# Substitutions in a minibinder against a bacterial MmcQ/YjbR family DNA-binding protein

This largely helical site on a bacterial MmcQ/YjbR family DNA-binding protein posed a problem of mixed chemistry. Acidic side chains lay beside exposed hydrophobic ones, with arginines nearby, so a binder had to cover a nonpolar patch while accommodating both signs of charge. None of the binders was made or assayed, and all structures and outcomes are computational predictions.

Target sequence: MTWEQLCKVGCELPEVEEGIWWRTPALQVRGKSFVRLKEDGATVVFLLESVDEQEFLIQAMPALYFITDHYKGYPAVLARLSKLRVDEGRRRLEAAWRLKAPKTLVRRFEEARAAPVRDAARAPRKAASGARGGKKAPRSKAVRSRG

Starting minibinder, 94 residues: GEITTRIRIGPGPERIILGAETILEVDGTEVKIIPKKTSDNSVTVYVEGEQEIYIKLNESKNFEAKDYHFRIKLLEDISEKEAIFRIWVAKKEQ

Predicted complex (target, then binder):
């Protein structure tokens, strides 16, 4: 892929915009960067959830993913754009976006993709606290529903 | 088991039924696993009827199936019937 292609895919995610982070192009959600182009124009930094994921990606796809000493123990991975396919890029973009996007935005995105009720097995968003008496659009006289 | 659960691998932990078949779905590809409790805080995952992967609590193991690399971590041993895993997937390179 190219950076331009990666940005096109990334901007399909809710509220993603192009920006600048560390003097180079980045993708941001509500001002928070989650993907960055390196100064060489050929390497992208993806934020990851954990070092476990970093270790996995480097081991599984070493032609695509790598780190330098700067990223050891930091949950991020470098990717060679020339080796990155669209399906893998989309997967990485979404994963990184979820780390920085507000929880309400992520939940809305999951609901719009409408998985079966069993989708909760993937990372349930149900608030156990039940503090959901919040106002909804008061379009009707009906009582508020519980979520 | 007789009941098969289908999971589209996502970015978060997965609650998985032990002793039953679970289908991991990746880009239209299906990978069958059967995780079974081995002892307290350990599970053995049978993959496509061909591999056995022993995992202790908080341990990660890599495996391959079809066109994909996987990494699976046992996050929580809930009960004899359920456990929580984190599963990563990456497509194999040519």
């Amino acid at each position: 892929m190219t950076w331009e292609q990666l940005c096109k895919v990334g901007c399909e995610l809710p509220e993603v915009e192009e920006g600048i982070w560390w003097r180079t192009p980045a993708l941001q959600v509500r001002g928070k960067s989650f993907v960055r182009l390196k100064e060489d124009g050929a390497t992208v930094v993806f934020l990851l959830e954990s070092v476990d994921e970093q270790e996995f990606l480097i081991q599984a796809m070493p032609a695509l993913y790598f780190i330098t000493d700067h990223y050891k123990g930091y949950p991020a991975v470098l990717a060679r754009l020339s080796k990155l396919r669209v399906d893998e890029g989309r997967r990485r973009l979404e994963a990184a976006w979820r780390l920085k996007a507000p929880k309400t935005l992520v939940r809305r995105f999951e609901e719009a993709r409408a998985a079966p009720v069993r989708d909760a097995a993937r990372a349930p968003r149900k608030a156990a606290s039940g503090a959901r008496g919040g106002k909804k659009a008061p379009r009707s006289k009906a009582v508020r529903s519980r979520g | 088991g007789e009941i098969t659960t289908r999971i589209r691998i996502g970015p978060g932990p997965e609650r998985i039924i032990l002793g039953a078949e679970t289908i991991l779905e990746v880009d239209g590809t299906e990978v069958k696993i059967i995780p079974k409790k081995t002892s307290d805080n350990s599970v053995t995952v049978y993959v496509e009827g061909e591999q056995e992967i022993y995992i202790k609590l908080n341990e990660s193991k890599n495996f391959e199936a079809k066109d994909y690399h996987f990494r699976i971590k046992l996050l929580e041993d809930i009960s004899e019937k359920e456990a929580i895993f984190r599963i990563w997937v990456a497509k194999k390179e040519q």

Each step substituted binder residues in the running best and was compared with it.

## 1. E14D, N62S and R71D

Together, E14D, N62S and R71D ranked far worse, and no reliable pose emerged. Binder E14 had no persistent contact, but N62 (strand 7) had hydrogen-bonded to target Q59, and R71 (strand 8) had rested on target F56 while forming salt bridges with D52 and E55. An aspartate facing those carboxylates was plausibly repelled, although no substitution was isolated.

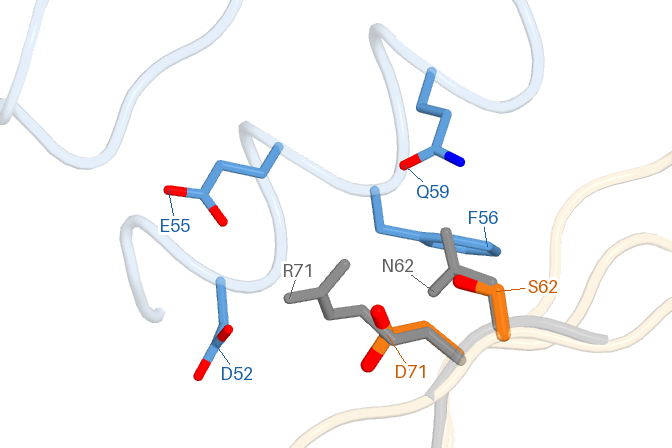
R71D and N62S, overlaid on the earlier pose near target D52, E55, F56 and Q59, with old side chains gray, new ones orange and target residues blue. Here and below, any dashes link polar atoms that lie close in one sampled model; the text goes by what most predictions agree on, which may be fewer bonds.

## 2. T4V

T4V left the ranking essentially unchanged and was not retained. Neither side chain at this loop position engaged the target. The pose shifted, with binder R71 gaining a hydrogen bond to the backbone of target D52 while a few peripheral contacts lapsed.

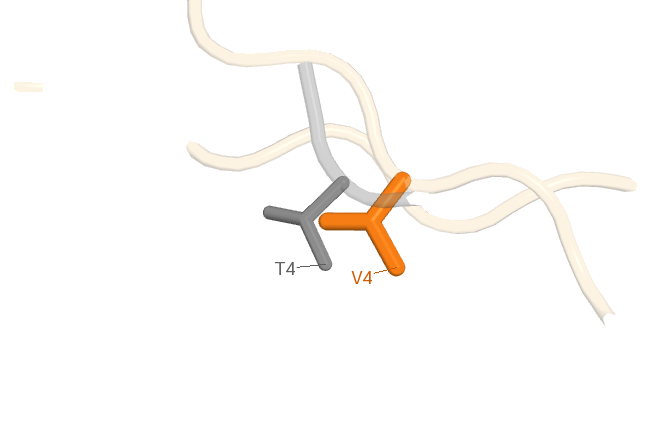
T4V, with no target residue near enough to draw.

## 3. S60V

S60V was predicted to weaken binding. The serine, on strand 7, had only grazed target D52, yet the valine variant could not be placed with confidence. A branched nonpolar group may have suited that carboxylate less than a small hydroxyl did.

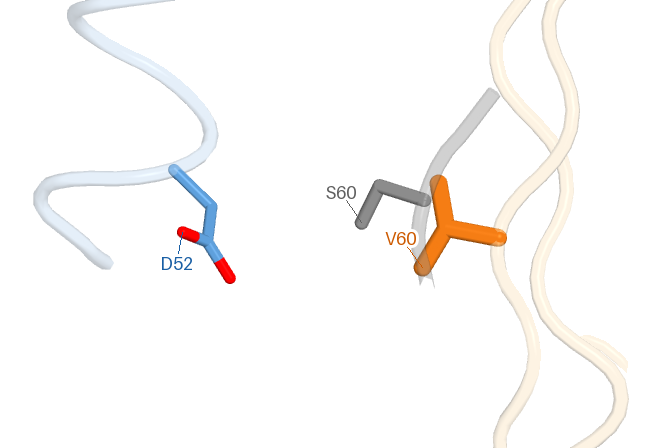
S60V beside target D52.

## 4. R86K

R86K was inferior by the score and gave no dependable pose. On strand 9, the arginine had both lain against target E49 and formed a salt bridge with it. Lysine preserved the charge, which suggested that arginine's reach or its flat, hydrogen-bonding guanidinium group also mattered.

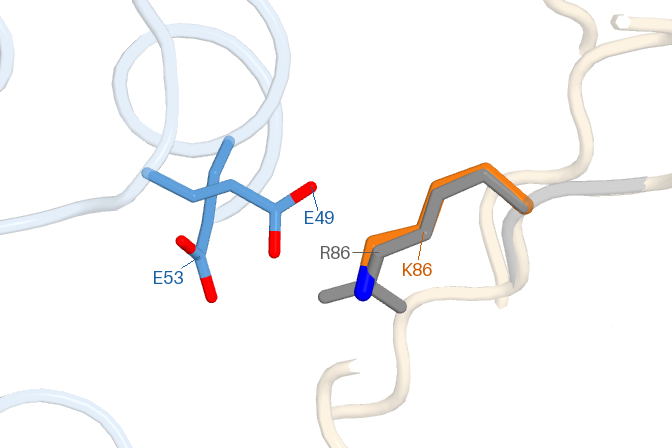
R86K, overlaid on the earlier pose near target E49 and E53.

## 5. R86F

R86F ranked worse, again with an uncertain pose. Phenylalanine offered a flat surface but could not form a salt bridge with target E49. Taken with the lysine result, this implied that the position needed charge and shape together.

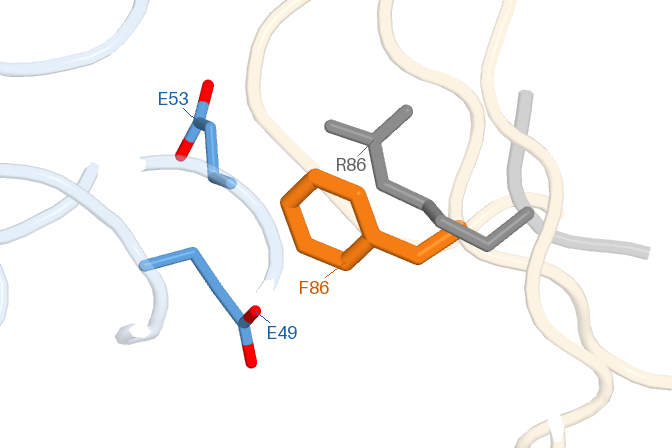
R86F near target E49 and E53.

## 6. W88D

With W88D, predicted binding weakened and the pose became unreliable. The strand 9 tryptophan had spread across target E49, D52, E53 and F56. Aspartate probably sacrificed that broad packing surface while adding negative charge among three acids.

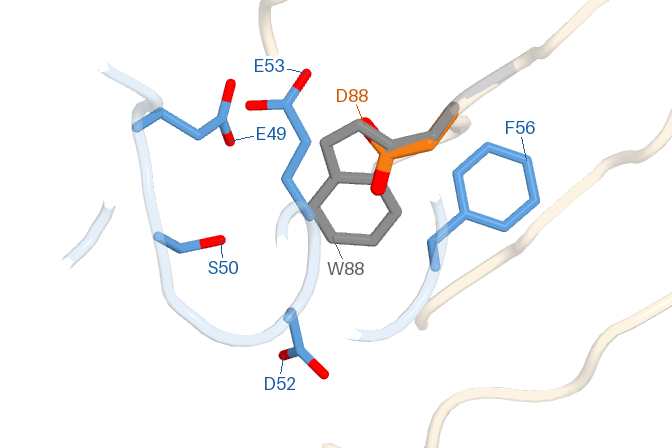
W88D, overlaid on the earlier pose near target E49, S50, D52, E53 and F56.

## 7. E93D

E93D was comparable by the score and was not adopted. In the binder's terminal loop, glutamate had leaned on target M61 and A63, whereas the shorter aspartate only brushed M61. This edge packing apparently contributed little.

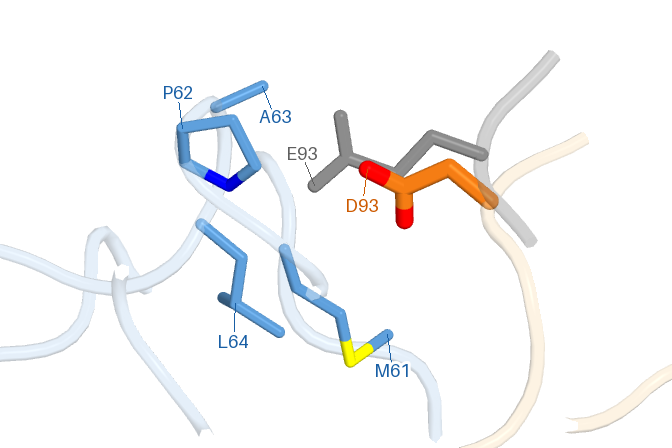
E93D near target M61, P62, A63 and L64.

## 8. P13D

P13D ranked about level with the starting design, which remained the running best. The loop proline had no lasting contact, and aspartate merely skimmed target G133, G134 and K135. The pose moved, and binder A90 and E93 lost packing against target M61 and A63, respectively, without evident cost.

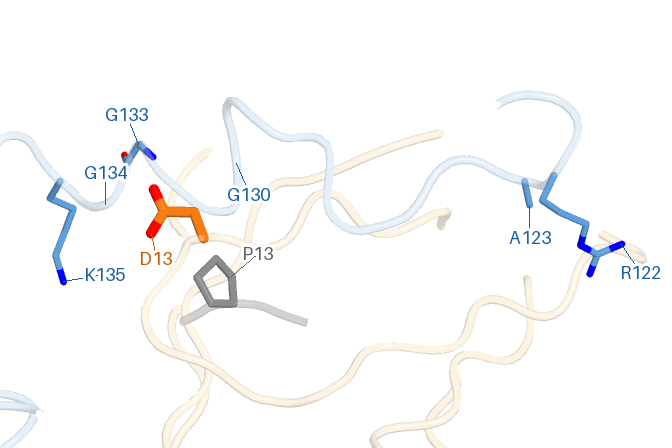
P13D near target R122, A123, G130, G133, G134 and K135.

## 9. L75E

L75E ranked far better and became the running best. Neither residue at this strand 8 position made steady contact, so direct interactions did not explain the gain. In the shifted pose, binder R8 packed against target R113, binder P11 reached target L99, and the backbone of binder G12 hydrogen-bonded to target E49.

Meanwhile, binder K73 lost its salt bridge to target D52, and binder W88 and A90 drew away from target E49 and M61, respectively. The benefit may have come indirectly from this repositioning.

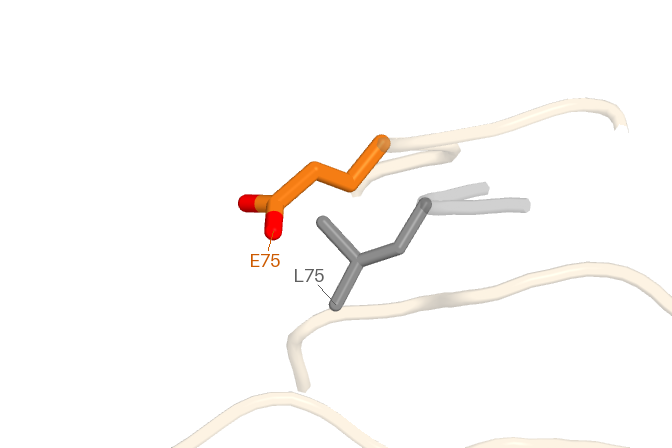
L75E, with no target residue within drawing range.

## 10. A90V

A90V was predicted to strengthen binding and was carried forward. Alanine on strand 9 had packed only against target F56, whereas valine reached F56, L57 and M61. Its two extra methyl groups probably filled this hydrophobic patch more completely. The pose adjusted, costing binder P11 its contact with target L99 and the binder K91 backbone a hydrogen bond to target E88.

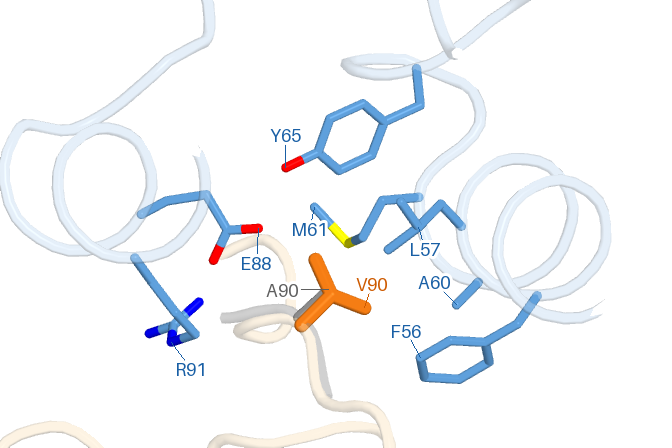
A90V among target F56, L57, A60, M61, Y65, E88 and R91.

## 11. K91Q

K91Q was far inferior by the score, leaving no trustworthy pose. The lysine on strand 9 had formed a salt bridge with target D87. Glutamine was polar but neutral, so loss of the charge pair was the likely cause.

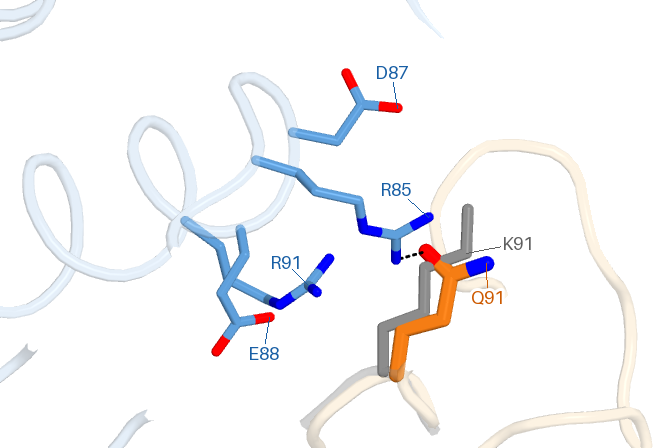
K91Q near target R85, D87, E88 and R91.

## 12. T4V, E14W and K73R

The combination of T4V, E14W and K73R ranked better, and all three entered the running best. Binder V4 remained out of contact, and W14, on strand 2, made only glancing contact with target R144. On strand 8, K73 had scarcely reached target D52, whereas arginine formed a salt bridge with it. The pose also shifted, returning binder P11 to target L99.

The restored charge pair was an attractive explanation, and T4V alone had been neutral in the starting design, but the individual contributions were unresolved.

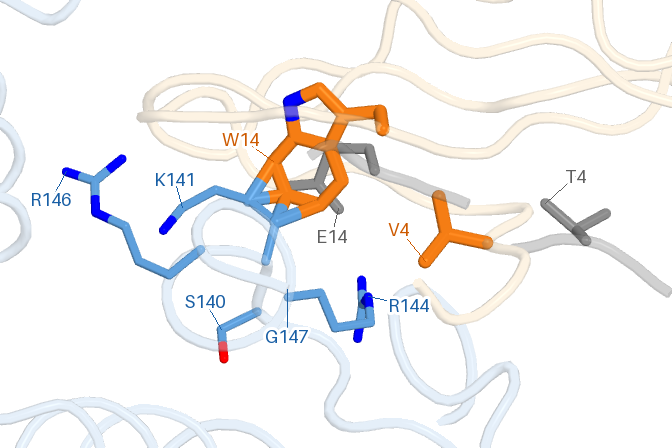
E14W and T4V, shown with target S140, K141, R144, R146 and G147.

## 13. P11A, G12S and E93D

P11A, G12S and E93D were jointly predicted to weaken binding. The loop proline had packed against target A95, R98 and L99, and alanine kept only R98. The backbone hydrogen bond from binder G12 to target E49 gave way to a faint contact, while binder D93 stayed on target M61.

In the altered pose, binder P13 and R15 gained contacts with target A121, A123 and P124, but binder N62 and R86 lost packing on target F56 and E49, respectively. Because E93D had earlier been neutral, the two neighboring loop substitutions were the likelier cause, though they were not separated.

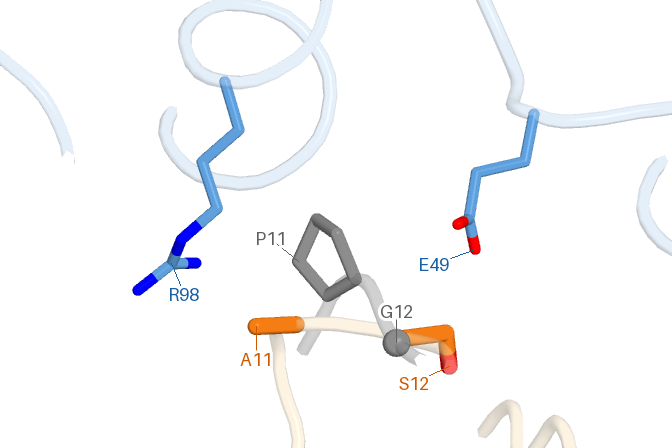
P11A and G12S near target E49 and R98, with the old binder overlaid on the new pose.

## 14. V4A, R6H and E93L

The variant carrying V4A, R6H and E93L ranked worse. Binder positions 4 and 6 had no stable contact before or after, and leucine packed on target M61 as glutamate had. The pose moved, but the contacts did not account for the decline.

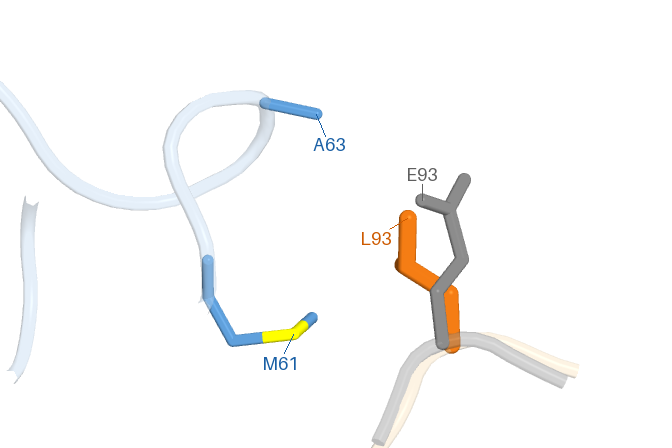
E93L near target M61 and A63.

## 15. R6E

R6E was predicted to weaken binding greatly. Neither side chain on strand 1 held the target directly, yet the pose changed. Binder P11, G12 and V26 lost contacts with target L99, E49 and R91, respectively, although binder R71 gained a salt bridge to target E55. The arginine may have supported the binder's conformation or charge balance, a reading also compatible with the decline in the R6H-containing variant.

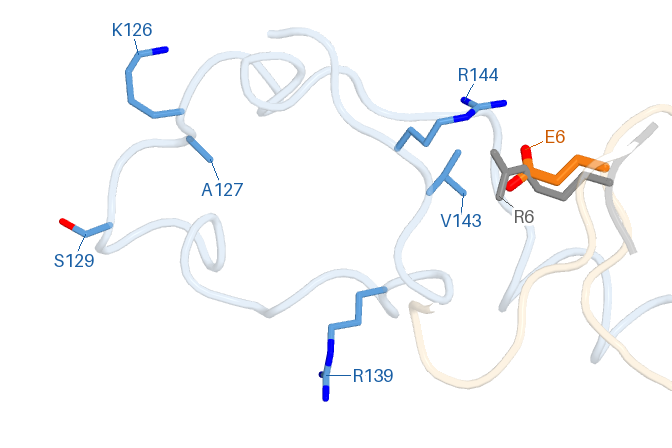
R6E, shown with target K126, A127, S129, R139, V143 and R144.

## 16. R8Q

R8Q was inferior by the score. The strand 1 arginine had packed against target R113 despite their like charges. Glutamine hydrogen-bonded to R113 instead, and in the shifted pose binder R71 paired with target E55. These seemingly favorable changes did not explain the result, though the lost packing may have outweighed them.

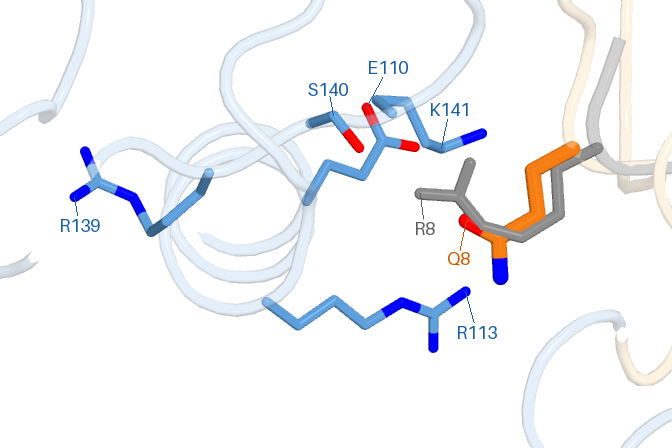
R8Q near target E110, R113, R139, S140 and K141.

## The final design and the preferences of the site

The best design overall came from step 12 and carried T4V, E14W, K73R, L75E and A90V. It ranked far better than the start, with a confidently predicted interface.

Final sequence: GEIVTRIRIGPGPWRIILGAETILEVDGTEVKIIPKKTSDNSVTVYVEGEQEIYIKLNESKNFEAKDYHFRIRLEEDISEKEAIFRIWVVKKEQ

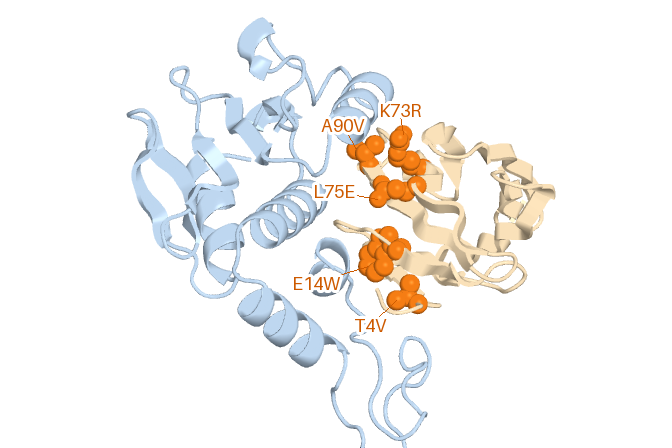
The final complex, with the target pale blue, the binder pale orange and side chains differing from the start as orange spheres.

The predictions favored nonpolar packing bordered by matched charges. Binder W88 provided a broad aromatic surface over target D52, E53 and F56, and valine was preferred to alanine at binder position 90, against target F56, L57 and M61. Binder H69 and N62 also covered target F56. Around this center, binder R71 and R73 paired with target D52, binder R86 with target E49, binder K91 with target D87, and binder D27 with target R91. A small polar residue at binder position 60 hydrogen-bonded to target D52.

The predictions also favored retaining the binder's P11–G12 loop, R8 and, despite their lack of steady contacts, R6 and E75. They disfavored carboxylates facing the target's acidic cluster, a branched hydrophobe at binder position 60, loss of charge at 91, and replacement of R86, even by lysine.